The target is a copper chaperone from Massilia cavernae, and the sequence used may be a single domain of it. The site lies mainly on a set of β-strands and an adjoining loop, where hydrophobic side chains sit beside polar and charged ones. The binder is a nanobody (VHH). Every structure and binding outcome described here is computed, and none is measured.

Target sequence: MSHNARIDAPIHMREIPMTYINLQLASSLHEAAVSRVVRALRAVPGVHAVDAQSEKSTVGINFDQDRTSQQELENVLADIGHRAKQNHSNGSCCGSCGG

Starting nanobody sequence: EVQLVESGGGLVQAGESLRLSCAASGSLSDYNIVGWYRQPPGKQREGVAAIFGRIFIRYAESVKGRFAISKANAKNTVYLQMNSLRPEDTAVYYCKVADNYASYWGQGTQVTVSS

A model of the two together, with the target as the first chain:
Amino acid sequence: MSHNARIDAPIHMREIPMTYINLQLASSLHEAAVSRVVRALRAVPGVHAVDAQSEKSTVGINFDQDRTSQQELENVLADIGHRAKQNHSNGSCCGSCGG
Amino acid sequence: EVQLVESGGGLVQAGESLRLSCAASGSLSDYNIVGWYRQPPGKQREGVAAIFGRIFIRYAESVKGRFAISKANAKNTVYLQMNSLRPEDTAVYYCKVADNYASYWGQGTQVTVSS
């Protein structure tokens, strides 16, 4: 019953729909804050796993691109005080680059 | 730019095993995603197994318990151990690596499983 659409559905297995990003934080990530960062990110729908490394102040995030985005995850980090360092690229400068 | 070279494909009988290797021309630690994809005859390319970041591993449901992905950073090589092969595993298998910005693919290796 639950599989009646499977015959006409897309191929038996699609591309693994998840992706991964590794974000450098703007400020040091203290070990005491790691659990809070991980919980905040895992609460976002579409986030499957988080690897926060206090020694490097980086946060790796495994997530579903159909459910969330890098920008949404960066916003979550900023809201809890652990803003990601902005990538300095030619096409992404905004008003905050100057000040 | 990384170059990826797959090897280990071939013709095998159902129930047998193969091990695919993917040699990278640069450090695998530079990439956030390392994985294996396959394109069965007449079908779209599909994900088989991937290592996300340093520790997260994901498998397609159709291969769980039969296939195992691993990497040897010292050798810049990714492996796919394929056990209990079935005719439906017949495909061109591609190695992929990716960072936050771009994906890089190998040329593929043919795996054919006869009944």

Residues are numbered sequentially along each chain, not by an antibody scheme. In the starting model, binder CDR1 residues Asn32 and Ile33 rest on target Tyr20. CDR2 lies across the site through Phe52, Arg54, Phe56 and Arg58, while Asn100 and Tyr101 of CDR3 supply hydrogen bonds. All changes are in the binder. Each design is made from the running best and compared with it, beginning with the starting nanobody.

The design G53Q/Y101G is predicted to destabilize the complex greatly. Binder Gly53 had only grazed target Tyr20, and Tyr101 had formed a hydrogen bond with target Asn87. The variant cannot be placed on the target with confidence. Added bulk at position 53 or the loss of the tyrosine hydroxyl could be responsible, and the pair does not distinguish them.

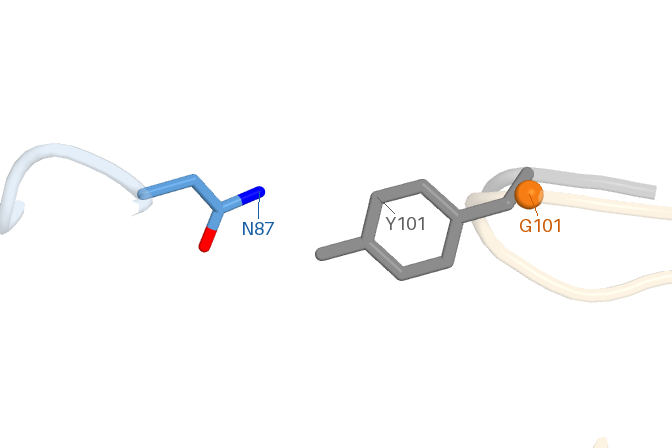
Y101G near target Asn87, overlaid on the earlier pose, with the old side chain in gray, the new in orange and target residues in blue. Each close-up shows one of several predicted models, with close polar atoms joined by dashes; the text goes by what most predictions agree on, which may be fewer bonds.

F52L is predicted to be beneficial and becomes the running best. In CDR2, the phenylalanine lay against target Ile16, Met18, Thr19, Tyr20 and Asn62, whereas leucine keeps only Met18, Tyr20 and Asn62. The pose shifts, bringing binder Ala50 onto Met18, and binder Arg54 and Ile55 against target Asp51. The smaller hydrophobic side chain may let the surrounding loop settle more closely, outweighing the contacts it gives up.

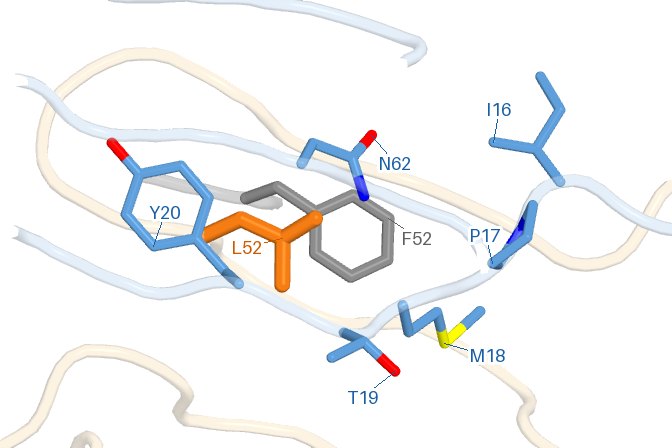
F52L with target Ile16, Met18, Thr19, Tyr20 and Asn62.

For G53F/I55R, the predicted effect is strongly deleterious. A large ring replaces the binder glycine beside target Tyr20, and a long cation replaces the isoleucine that leaned on target Asp51. No reliable pose emerges. Arginine might in principle pair with the aspartate, but any such benefit is not apparent in this combination.

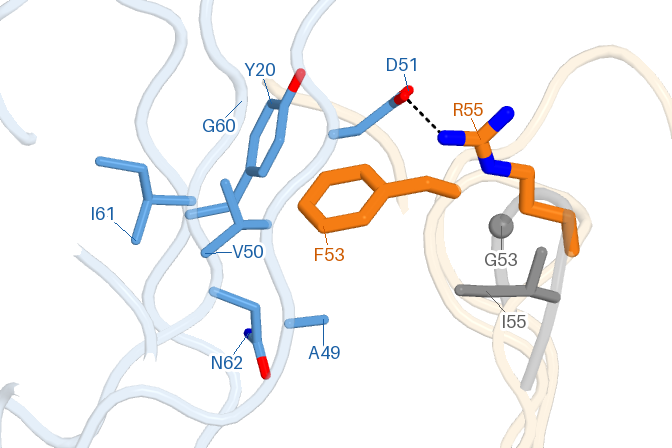
G53F/I55R with target Tyr20, Ala49, Val50, Asp51 and Asn62.

F56L is predicted to destabilize the complex. The binder's Phe56 ring covered target Tyr20, Ala49, Val50 and Asp51, while leucine reaches only Ala49 and Asn62. Binder Arg54 and Ile55 also lose their packing on Asp51, as does Arg58 on target Met18. A broad, flat side chain here seems both to cover the strand surface and to keep its neighbors seated.

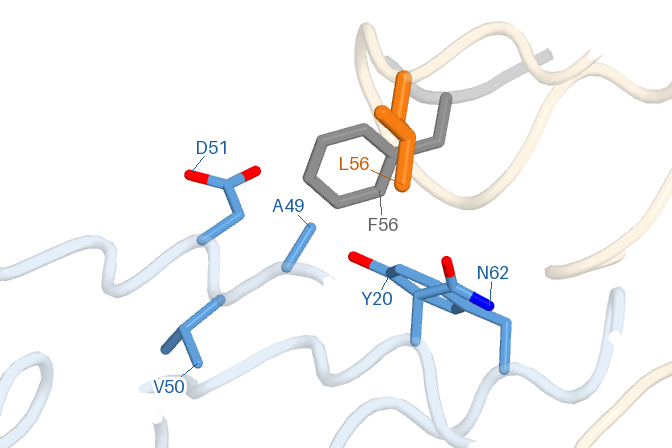
F56L with target Tyr20, Ala49, Val50, Asp51 and Asn62.

A large predicted destabilization follows from L52W/F56S. Binder Leu52 and Phe56 both packed against target Tyr20, and with both replaced the binding position is uncertain. Tryptophan may crowd the space by target Met18 and Asn62, while serine is probably too small and polar to cover Ala49 and Val50. Their separate effects are unresolved.

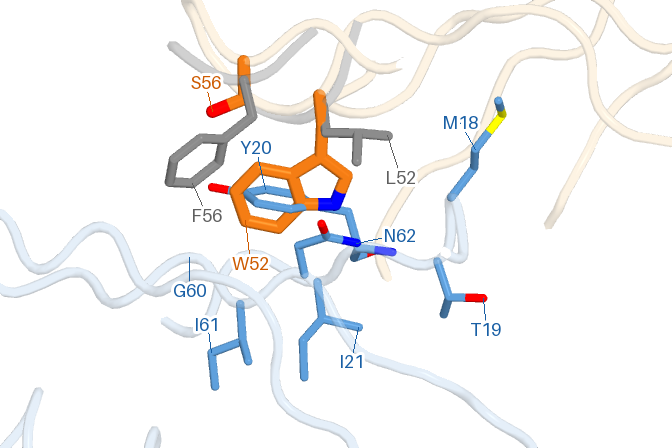
L52W/F56S overlaid on the earlier pose, with target Met18, Tyr20 and Asn62.

L52E/Y101D is predicted to be highly deleterious. Carboxylates replace the binder leucine against target Met18, Tyr20 and Asn62, and the tyrosine that hydrogen-bonded to target Asn87 and rested on His88. The model finds no convincing arrangement. Burying a charge at position 52 could be costly, and aspartate lacks the reach of tyrosine.

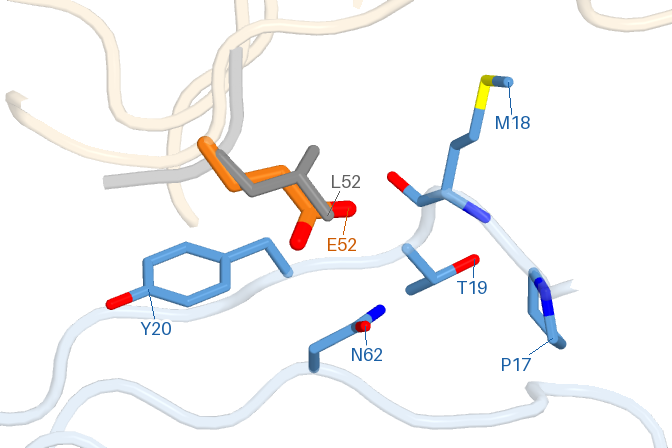
L52E overlaid on the earlier pose, with target Met18, Tyr20 and Asn62.

With G53S/R54L, the complex is predicted to be far less stable. Binder Arg54 had made a salt bridge to target Asp51 and a hydrogen bond to target Gln53, neither of which a leucine side chain can form. Serine meanwhile adds a side chain beside target Tyr20. The pose is no longer well defined, and either change could contribute.

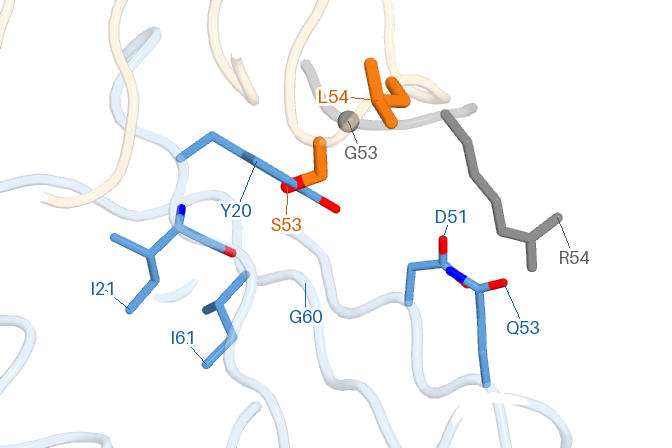
G53S/R54L overlaid on the earlier pose, with target Tyr20, Asp51 and Gln53.

The CDR3 change N100R is predicted to destabilize the complex severely. The binder's asparagine packed on target Ile21 and hydrogen-bonded to the backbone of target Asn22. In a shifted pose, arginine merely brushes target Asn87, His88 and Ser89. A short amide appears suited to meeting the strand backbone, which the longer side chain seems to overshoot.

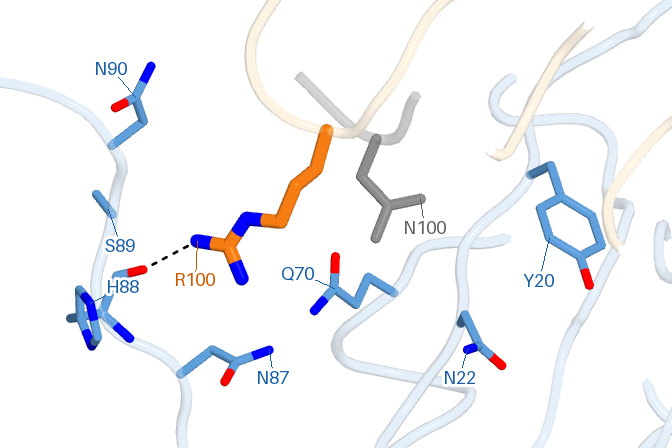
N100R with target Asn22, Asn87, His88 and Ser89.

On its own, G53D is predicted to be strongly deleterious. The binder's glycine made only glancing contact with target Tyr20, yet the aspartate variant has no dependable pose. The cost is therefore unlikely to be a lost contact. Crowding, a strained CDR2 backbone or repulsion from target Asp51 are all possible.

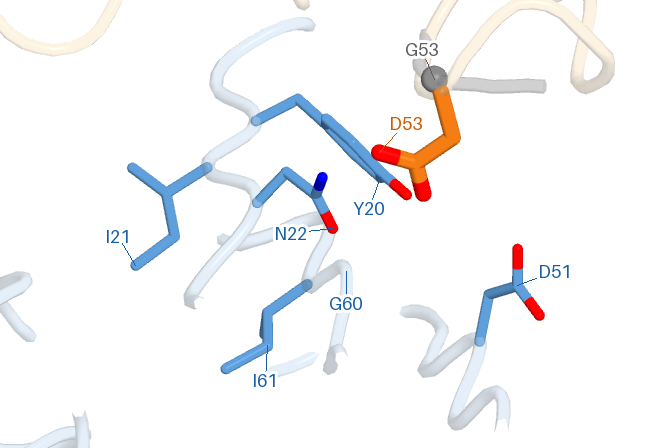
G53D overlaid on the earlier pose, with target Tyr20, Ile21, Asn22 and Asp51.

I33T/D99S is predicted to stabilize the complex, and both changes join F52L in the running best. In CDR1, Ile33 packed on target Tyr20, which threonine only skims. In CDR3, neither Asp99 nor Ser99 makes a persistent target contact. The contacts do not explain the gain. An effect on loop shape or overall charge is conceivable, but neither change can be credited alone.

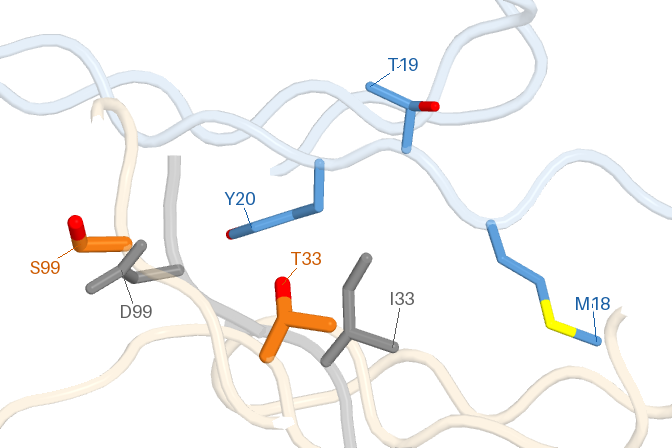
I33T/D99S with target Met18, Thr19 and Tyr20.

The prediction for R54N/R58E is a large destabilization. Binder Arg54 engaged target Asp51 and Gln53, while Arg58 lay along target Ile16, Met18 and His48 and hydrogen-bonded to Asn62. Without them the nanobody has no trustworthy placement. The pair removes positive charge and side-chain length from both sides of binder Phe56, plausibly loosening CDR2 as a whole.

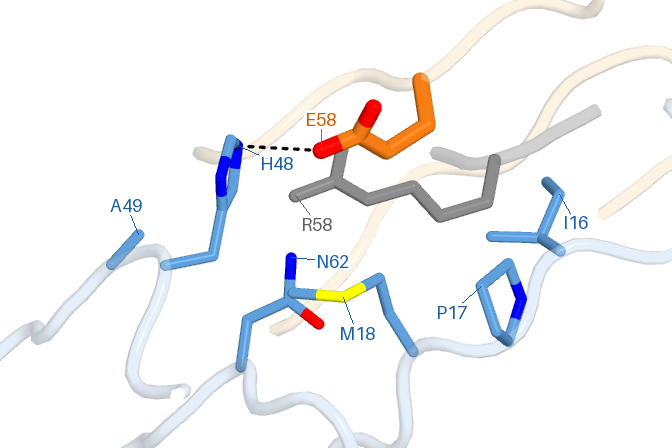
R58E with target Ile16, Met18, His48 and Asn62.

G53S, now made alone, is predicted to be severely deleterious. The binder glycine's light touch on target Tyr20 again gives way to an unresolved pose. Because serine is small and uncharged, charge repulsion cannot be the general explanation at this position. More likely, the loop needs a backbone conformation or a close approach that only glycine permits.

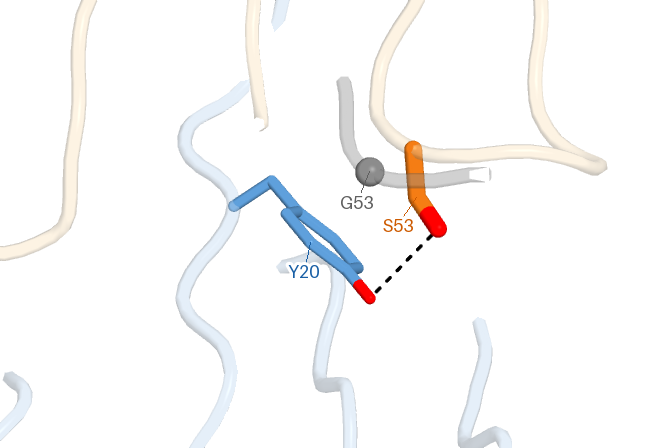
G53S with target Tyr20.

F56L/R58W is predicted to destabilize the complex substantially. Leucine again retreats to target Ala49 and Asn62. Tryptophan packs on target Ile16, Pro17 and Met18 but gives up the arginine's His48 contact and its hydrogen bond to Asn62. As the pose shifts, binder framework residue Tyr37 meets Ile16, while binder Ala50 and Leu52 leave Met18 and Arg54 stops packing on target Asp51. The new hydrophobic contacts apparently fail to make up for those lost.

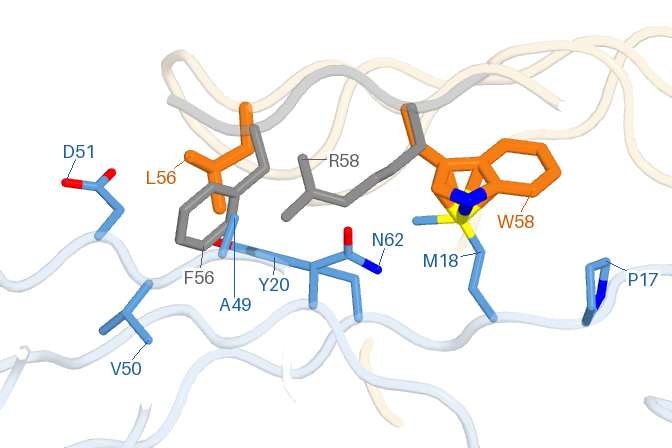
F56L/R58W, with the old binder overlaid on the new pose, near target Pro17, Met18, Tyr20, Ala49 and Asn62.

R54Y has a strongly deleterious predicted effect. The binder's salt bridge to target Asp51 and hydrogen bond to target Gln53 disappear, and tyrosine makes only marginal contact with Gln53 and Lys56 of the target. A neutral, rigid ring seems a poor substitute for a flexible cation that can reach both polar partners.

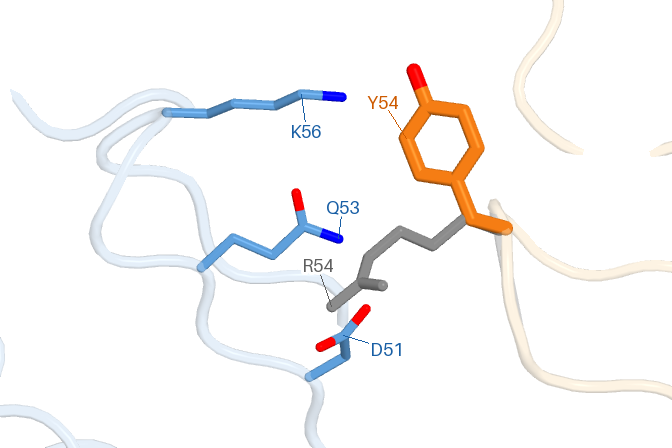
R54Y with target Asp51, Gln53 and Lys56.

For N32I/F56M, a large loss of stability is predicted. Isoleucine keeps the binder asparagine's contact with target Tyr20 and adds Ile21. Methionine touches the same target residues as phenylalanine did: Tyr20, Ala49, Val50 and Asp51. The only loss elsewhere is the packing of binder Arg58 on target Ile16, so the contacts scarcely account for the result. A flexible chain may cover the patch less well than a ring, or position 32 may prefer a polar residue.

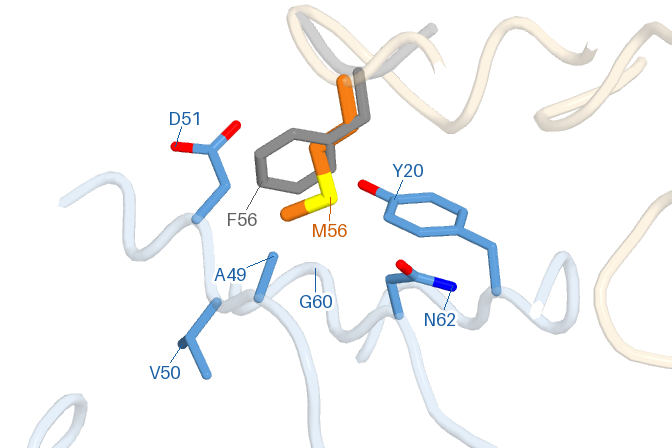
F56M with target Tyr20, Ala49, Val50 and Asp51.

L52F/R58N is predicted to be highly deleterious. The restored binder phenylalanine contacts target Met18, Tyr20 and Asn62, as leucine did. Asparagine at position 58 only grazes target Ile16, Met18 and Asn62, losing the hydrogen bond. The pose moves, and binder Arg54 no longer packs on target Asp51. Reversing a favorable change probably contributes, alongside the shorter reach at position 58.

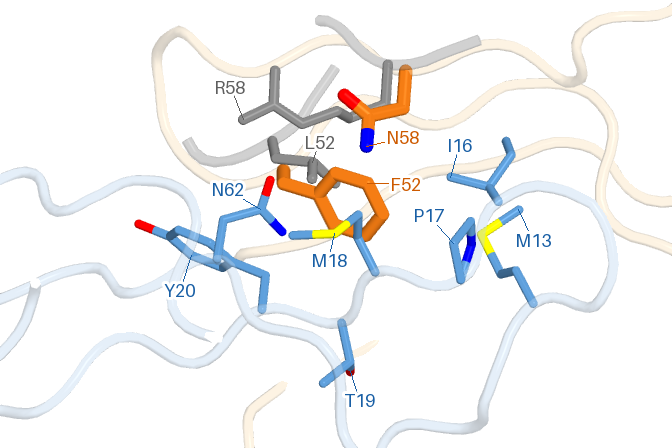
L52F/R58N with target Ile16, Met18, Tyr20 and Asn62.

R54A is predicted to destabilize the complex. Alanine makes no lasting target contact, so the binder's interactions with target Asp51 and Gln53 at this position are simply removed. The penalty is milder than with tyrosine, suggesting that losing the arginine is costly and that an ill-fitting bulky replacement adds to the cost.

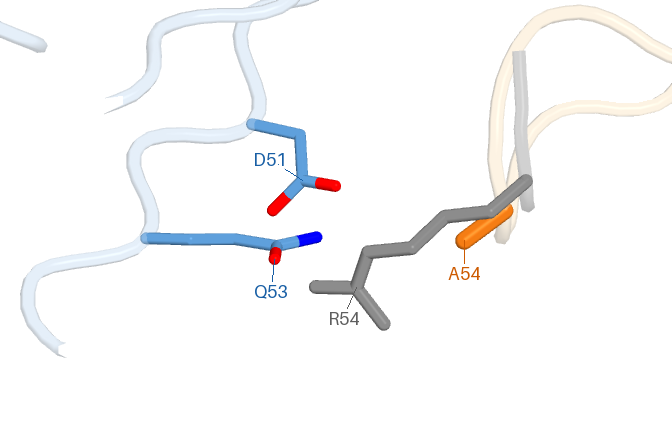
R54A with target Asp51 and Gln53.

The design N32F/Y59F is predicted to be deleterious. Phenylalanine at binder position 32 retains target Tyr20 and adds Asn22. In CDR2, Tyr59 lightly touched target Ile16 and Met18, and Phe59 brushes only Ile16. These modest differences do not explain the outcome, although both changes remove polar groups that may help to organize the loops.

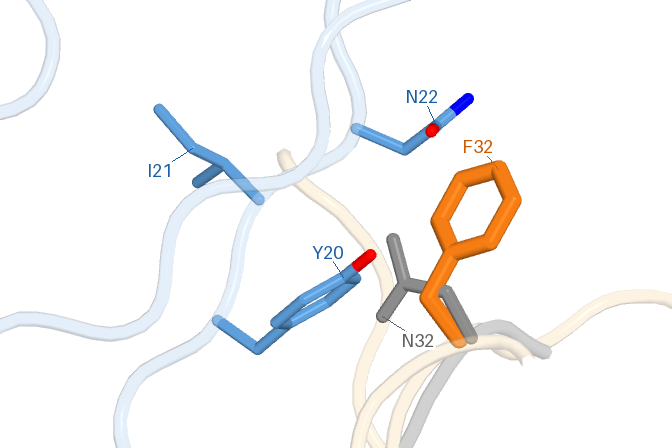
N32F with target Tyr20, Ile21 and Asn22.

The best design overall carries I33T/F52L/D99S. It is predicted to form a much more stable complex than the starting nanobody, and its interface is modelled with confidence.

Final nanobody sequence: EVQLVESGGGLVQAGESLRLSCAASGSLSDYNTVGWYRQPPGKQREGVAAILGRIFIRYAESVKGRFAISKANAKNTVYLQMNSLRPEDTAVYYCKVASNYASYWGQGTQVTVSS

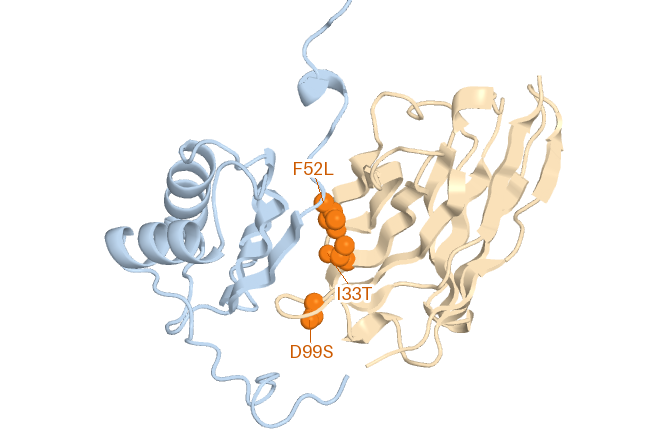
The final complex, with the target in pale blue, the binder in pale orange and the side chains that differ from the start as orange spheres.

The predictions favor a binder whose CDR2 fits closely over target Met18, Tyr20 and the Ala49 to Asp51 strand. They favor leucine over phenylalanine at binder position 52, glycine at 53, arginine at 54 to pair with target Asp51 and Gln53, and a phenylalanine ring at 56. Binder Ala50 and Ile55 add supporting packing. Arg58 combines a long nonpolar stem against the target loop with a hydrogen bond to target Asn62, although it was changed only alongside other residues. In CDR3, the short amide of Asn100 is preferred to arginine against the backbone of target Asn22. Binder Asn32 on target Tyr20 and Tyr101 on target Asn87 are retained on evidence from paired changes only, and Thr33 and Ser99 are favored as a pair.

The predictions argue against even a small side chain at binder position 53, against removing the cation at 54 or the ring at 56, and against a long, charged residue at 100. Extra hydrophobic contact is not reliably rewarded. This target appears to prefer side chains sized to let the whole loop sit closely, with its salt bridge and hydrogen bonds intact.